Interviewer: The starting design is an antibody Fv against UPF0213 protein SAG0778 from Streptococcus agalactiae serotype V.

Target: MIKVPAYMYVLECSDGTLYTGYTTDVKRRLNTHNTGKGAKYTRARLPVKLLYSEAFNSKQEAMRAEALFKQKTRQAKLTYIKQHKNEQ

Starting design: VH: QVQLVQSGAEVKKPGASVKVSCKAFGYTFTDYTIHWVRQAPGQGLEWVGWIFNLNGLTNYAQKFQGRVTMTRDTSISTAYMELSRLRSDDTAVYYCARENWGGTLLGIWGQGTMVTVSS VL: DIQMTQSPSSVSASVGDRVTIACRASESTNSSLNWYQQRPGKAPQLLIYAEILLASGVPSRFSGSGSGTDFTLTINSLQPEDFATYYCQQRSKKLYTFGGGTKLEIK

A model of the two together, with the target as the first chain:
Amino acid sequence: MIKVPAYMYVLECSDGTLYTGYTTDVKRRLNTHNTGKGAKYTRARLPVKLLYSEAFNSKQEAMRAEALFKQKTRQAKLTYIKQHKNEQ
Amino acid sequence: QVQLVQSGAEVKKPGASVKVSCKAFGYTFTDYTIHWVRQAPGQGLEWVGWIFNLNGLTNYAQKFQGRVTMTRDTSISTAYMELSRLRSDDTAVYYCARENWGGTLLGIWGQGTMVTVSS
Amino acid sequence: DIQMTQSPSSVSASVGDRVTIACRASESTNSSLNWYQQRPGKAPQLLIYAEILLASGVPSRFSGSGSGTDFTLTINSLQPEDFATYYCQQRSKKLYTFGGGTKLEIK
């Protein structure tokens, strides 16, 4: 049984704010954002850059991670990224 | 292997224009933004602007609005900064720098181009 | 228009010392704050991004902290290679602003 990975990802927008999403293909989704075909929030704040991504075993798990991450304050988001980036 | 290589030093008179080039190697040029940052002798860093190489979207510091134009040629992976109506206080080293993926901002810098404006 | 004020403008310190450099923004935004190191005669190099995240290859003796308008760079146990000029830089509304710099000199 082959699992297709899903990702929670975090973008830094052109104004310095953070955007959280999920996808099965981080590079393709980033390109969608930067061509103006993504979310309304990011379209107003181009270009966007990938700050962090994390793989999950399912789309459901990635979506849950995205929802929980969105509830964090900016400082909590950045602290989380610092801890998990060091773990790879 | 990833690097930015800038054009050579320039000496200009007041009122002239200068165009500095920044050629990218070792990565997909259109995936990244190039910034231009200058540094007058003995002074701090001053941001001039950025260009997003995918679509040519630009943003300039207000101080340079109307005098600076940033362009790129994706076929040769090269970004350009042109500054017009030069004055003596434009004398500086001009750097190009790439924004990196993964939240590392301005992690790859060119070697700098000295532009001297003397009357 | 965001203005960035660094303090001190220079500091003398010895190898092994702990040094703290401050950066203050003129207004609070949910924007990114970065730190750069520039050794004499060289291009700047990224040290810290998004207030607290170390750039690849940067030693753990460097740390960033702060939020809102007040940010700090701390260097624990200074090494000879750390004597350089340090710049903070903030990103807001598609604009970038550098602080005036802090020159760290050997005592």

How does it sit?

Designer: All structures and binding changes here are computed, not measured. Numbering is sequential along each chain.

In CDR-H2, VH W50 and F52 rest against target P47. In CDR-H3, VH E99 forms a salt bridge with target K49. VL Y49, I52 and L53 cover a patch made of target L51, L78, I81 and K82, while VL E51 pairs with target R74.

Interviewer: What does VL R91S do in CDR-L3?

Designer: It is predicted to bind worse, so the start remains the running best. The arginine forms a salt bridge with target E12, touches S14 and hydrogen-bonds to the C13 backbone. The serine variant cannot be placed reliably, but losing those links is a plausible cause.

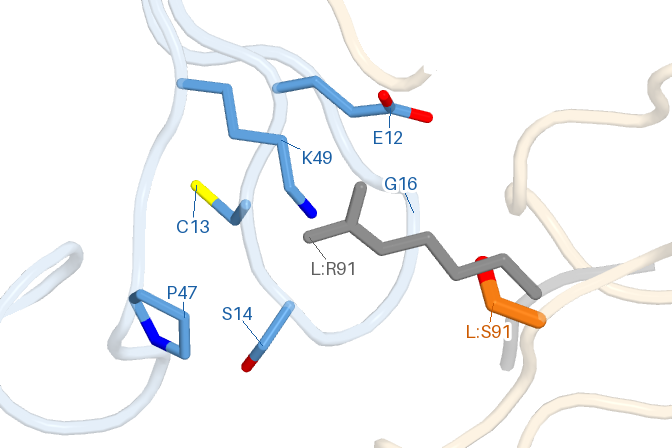
VL R91S, with the old side chain gray, the new one orange, and target residues including E12, C13 and S14 blue. Only one of the repeated predictions is pictured each time, with dashes for its possible hydrogen bonds; the description keeps to bonds found in a majority of the models.

Interviewer: And VH N100G+G102Y, in CDR-H3?

Designer: Predicted binding is improved, and this becomes the running best. VH N100 has no stable contact, and glycine only brushes target K49. VH G102 makes backbone hydrogen bonds to target L50 and K85, whereas tyrosine lies against L30 and L50, and VH W101 gives up its packing against that L50. Covering leucines with a ring may help, but neither mutation can be credited alone.

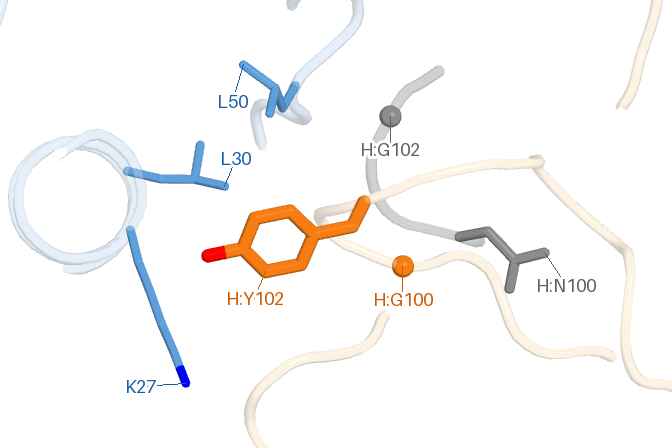
VH N100G+G102Y near target K27, L30 and L50, with the old binder laid onto the new pose.

Interviewer: How does VL L53F+K93S fare?

Designer: It is probably inferior by the score and is not kept. In CDR-L2, phenylalanine retains leucine's contacts with target I81 and K82 and adds L78. In CDR-L3, either residue at VL 93 only grazes target D15. Elsewhere, VH E99 loses its salt bridge, which may outweigh the added packing.

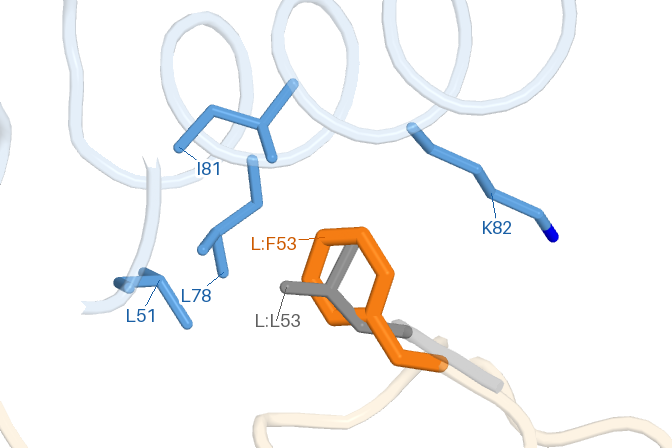
VL L53F beside target L51, L78, I81 and K82.

Interviewer: What about VH E99Q?

Designer: That is a large predicted loss, so glutamate stays. Glutamine is similar in size but lacks the charge that pairs with target K49. No dependable pose emerges, though the comparison suggests that this charge matters greatly.

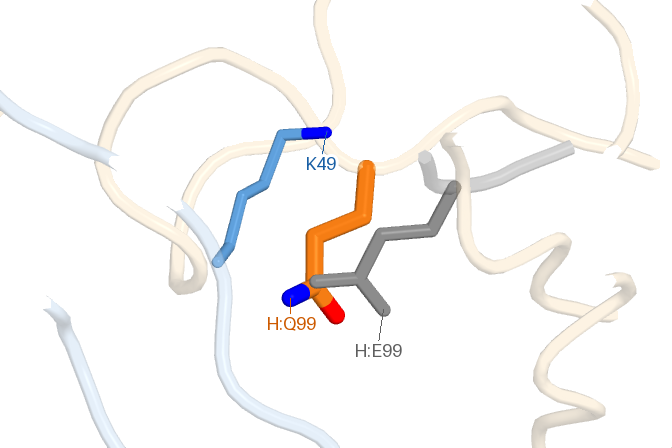
VH E99Q beside target K49.

Interviewer: And VH G103L?

Designer: It is probably less likely to bind, by the model, and is set aside. This CDR-H3 glycine skims target L50, while leucine reaches L51. A contact between VL N30 and target T17 disappears, but the contacts offer no clear explanation.

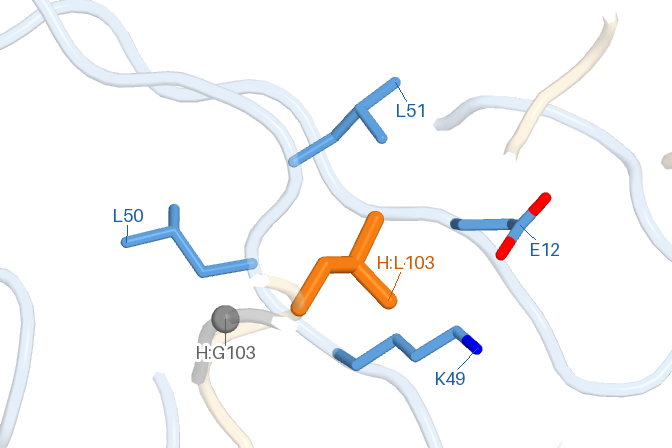
VH G103L near target K49, L50 and L51.

Interviewer: What happens with VH W101K?

Designer: Predicted binding is essentially unchanged, and the running best keeps tryptophan. Its ring lies along target helix residues L30, N31 and N34. Lysine retains only L30 there, along with the backbone hydrogen bond to target L50, so the broad ring seems dispensable.

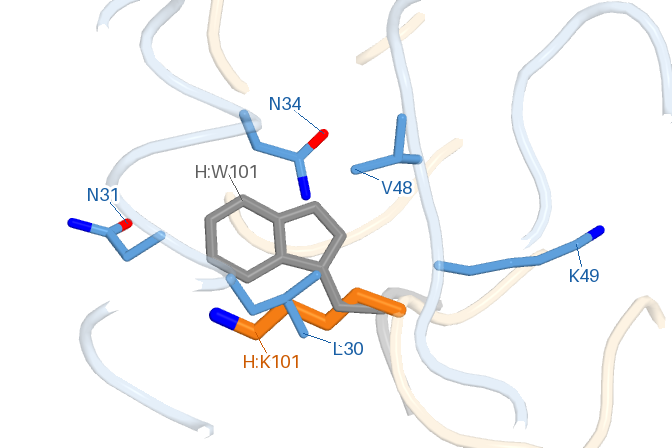
VH W101K near target L30, N31 and N34.

Interviewer: And VL Y96R, in CDR-L3?

Designer: This variant is predicted to bind better and becomes the running best. Tyrosine hardly reaches target K49, whereas arginine hydrogen-bonds to the backbone of target S14, and VL R91 gives up its own contacts with that serine. A long hydrogen-bond donor may serve this target loop better from the new position.

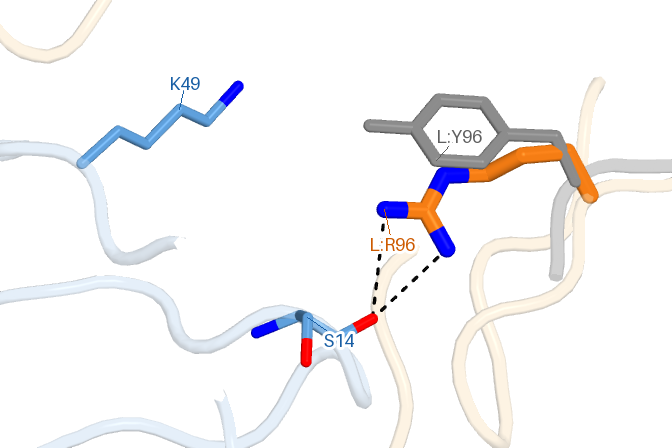
VL Y96R near target S14 and K49.

Interviewer: What does VH L54Y do in CDR-H2?

Designer: Predicted binding is probably reduced, so leucine stays. Leucine touches target N34 and T35, but tyrosine only T35. The ring may fit this helix less snugly.

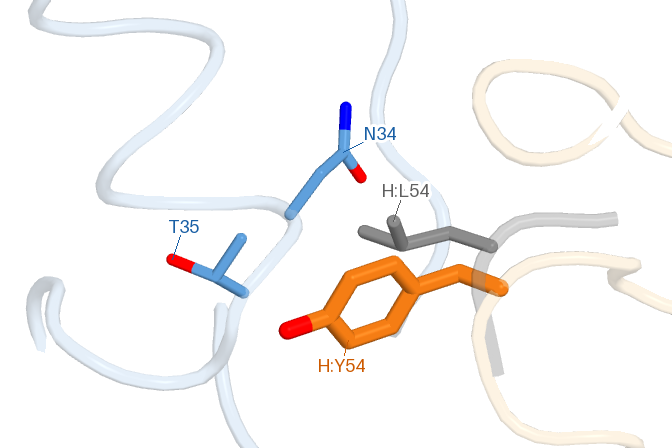
VH L54Y beside target N34 and T35.

Interviewer: How about VL A50R, in CDR-L2?

Designer: It is predicted to bind far worse and is dropped. Alanine sits against target L78. The arginine variant's placement is uncertain, but a long, charged side chain is plausibly hard to accommodate at this hydrophobic spot.

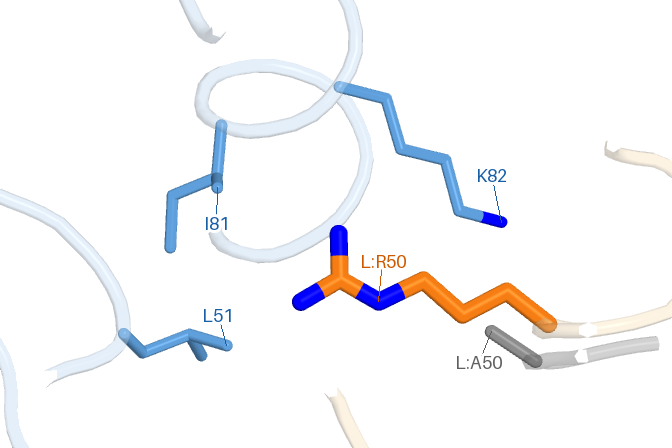
VL A50R near target L51, I81 and K82, with the old binder laid onto the new pose.

Interviewer: And VH G103V?

Designer: It brings a predicted gain and joins the running best. In place of glycine's glancing contact, valine forms a backbone-to-backbone hydrogen bond with target L50 and rests against L51. Leucine also reaches that L51, in an earlier background, so hydrophobic contact alone seems insufficient. Valine's shorter, beta-branched shape may favor the extended backbone that pairs with the target strand.

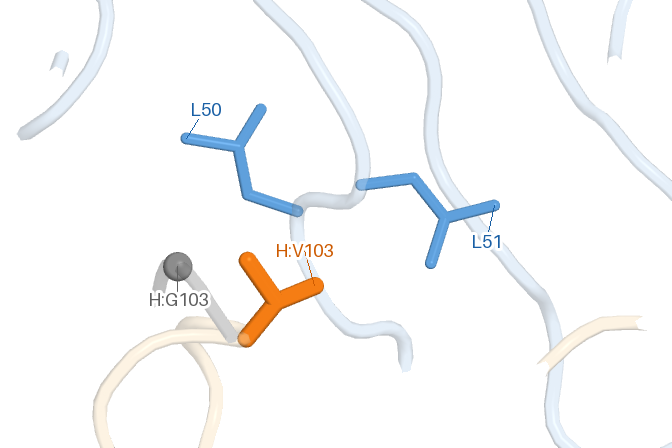
VH G103V beside target L50 and L51.

Interviewer: What comes of VH E99D?

Designer: Predicted binding is reduced, and glutamate is retained. Aspartate keeps the salt bridge to target K49 but no longer packs against it, and VH V103 loses its backbone bond, although new contacts appear elsewhere. Reach apparently matters as well as charge.

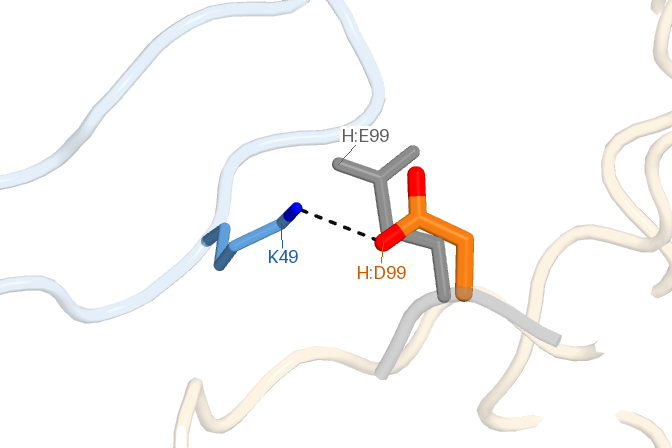
VH E99D beside target K49.

Interviewer: And VL S32L, in CDR-L1?

Designer: It is far inferior by the score, so serine stays. Serine hydrogen-bonds to target E12 and touches G16. Leucine touches both, plus target R74, but cannot make that bond, and VL A50 loses contact with target L78. Pressing a greasy side chain against charged groups is probably costly.

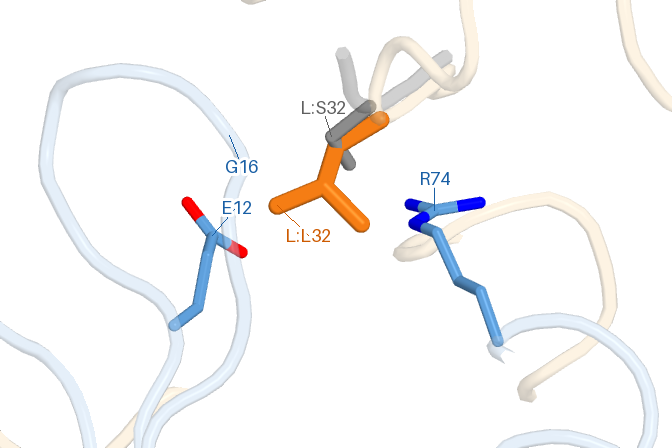
VL S32L near target E12, G16 and R74.

Interviewer: What does VL R91S do on the present running best?

Designer: Predicted binding is about level this time, and the mutation is not adopted. Arginine pairs with target E12 but sits near the like-charged K49. Serine just grazes target D15 and G16, while VL K94 gains a backbone bond to target S14. With VL R96 now holding that loop, VL R91 may matter less, though CDR-H3 also differs from the start.

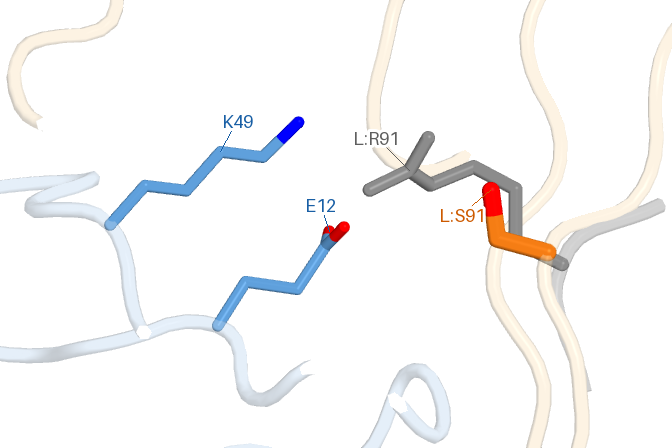
VL R91S near target E12 and K49.

Interviewer: How about VH L54Y+VL S31L?

Designer: There is no appreciable predicted change, so the running best stands. At VH 54, leucine now touches only target T35, as does tyrosine. At VL 31 in CDR-L1, the bond to target R74 comes from the backbone and survives the swap. Hydrogen bonds gained to target R74 and K85 may offset the one lost at VH V103.

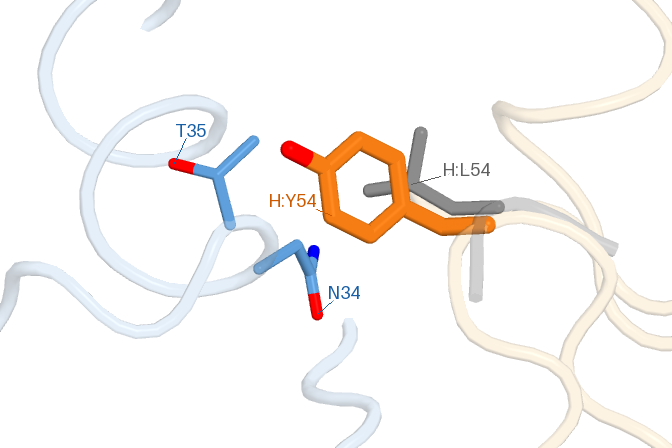
VH L54Y beside target N34 and T35.

Interviewer: And VH G100Q?

Designer: By the model it is less likely to bind, so glycine stays. A faint contact with target K49 becomes a backbone hydrogen bond, but VH E99 loses its salt bridge and VH W101 loses contact with target N31 and N34. The added side chain may disturb the loop's shape.

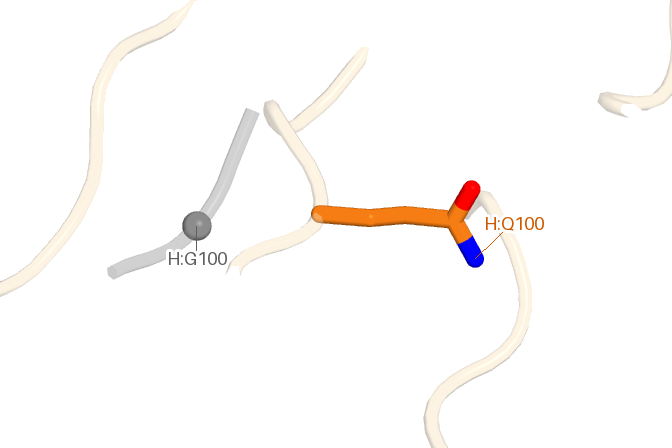
VH G100Q, with no target residue close enough to be drawn.

Interviewer: Which design is best overall?

Designer: The one carrying VH N100G+G102Y+G103V and VL Y96R. It is predicted to bind far better than the start, with a confidently modelled interface.

Final design: VH: QVQLVQSGAEVKKPGASVKVSCKAFGYTFTDYTIHWVRQAPGQGLEWVGWIFNLNGLTNYAQKFQGRVTMTRDTSISTAYMELSRLRSDDTAVYYCAREGWYVTLLGIWGQGTMVTVSS VL: DIQMTQSPSSVSASVGDRVTIACRASESTNSSLNWYQQRPGKAPQLLIYAEILLASGVPSRFSGSGSGTDFTLTINSLQPEDFATYYCQQRSKKLRTFGGGTKLEIK

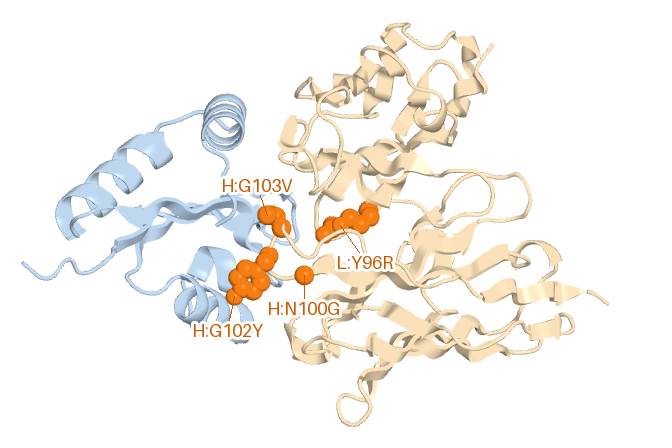
The final complex, with the target pale blue, the binder pale orange and side chains that differ from the start as orange spheres.

Interviewer: What does this target want from a binder?

Designer: The predictions favor a CDR-H3 fitted along the target strand from K49 to L51. That means glutamate at VH 99 for charge and reach, valine at VH 103, and backbone bonds to target L50. Glycine at VH 100 and tyrosine at VH 102 are favored as a pair, while VH 101 accepts tryptophan or lysine.

In VL, they favor arginine at 96 for the target S14 backbone, a small hydrogen-bonding residue at 32 for target E12, and a small residue at 50 beside target L78. The CDR-H2 aromatics on target P47 and the VL E51 salt bridge persist, though no variant probes them.

They disfavor neutralizing or shortening VH E99, glutamine at VH 100, greasy bulk at VL 32 and charged bulk at VL 50. Serine at VL 91 is tolerated only in the later background, and extra contacts are no assurance of a predicted gain when a salt bridge or hydrogen bond is lost.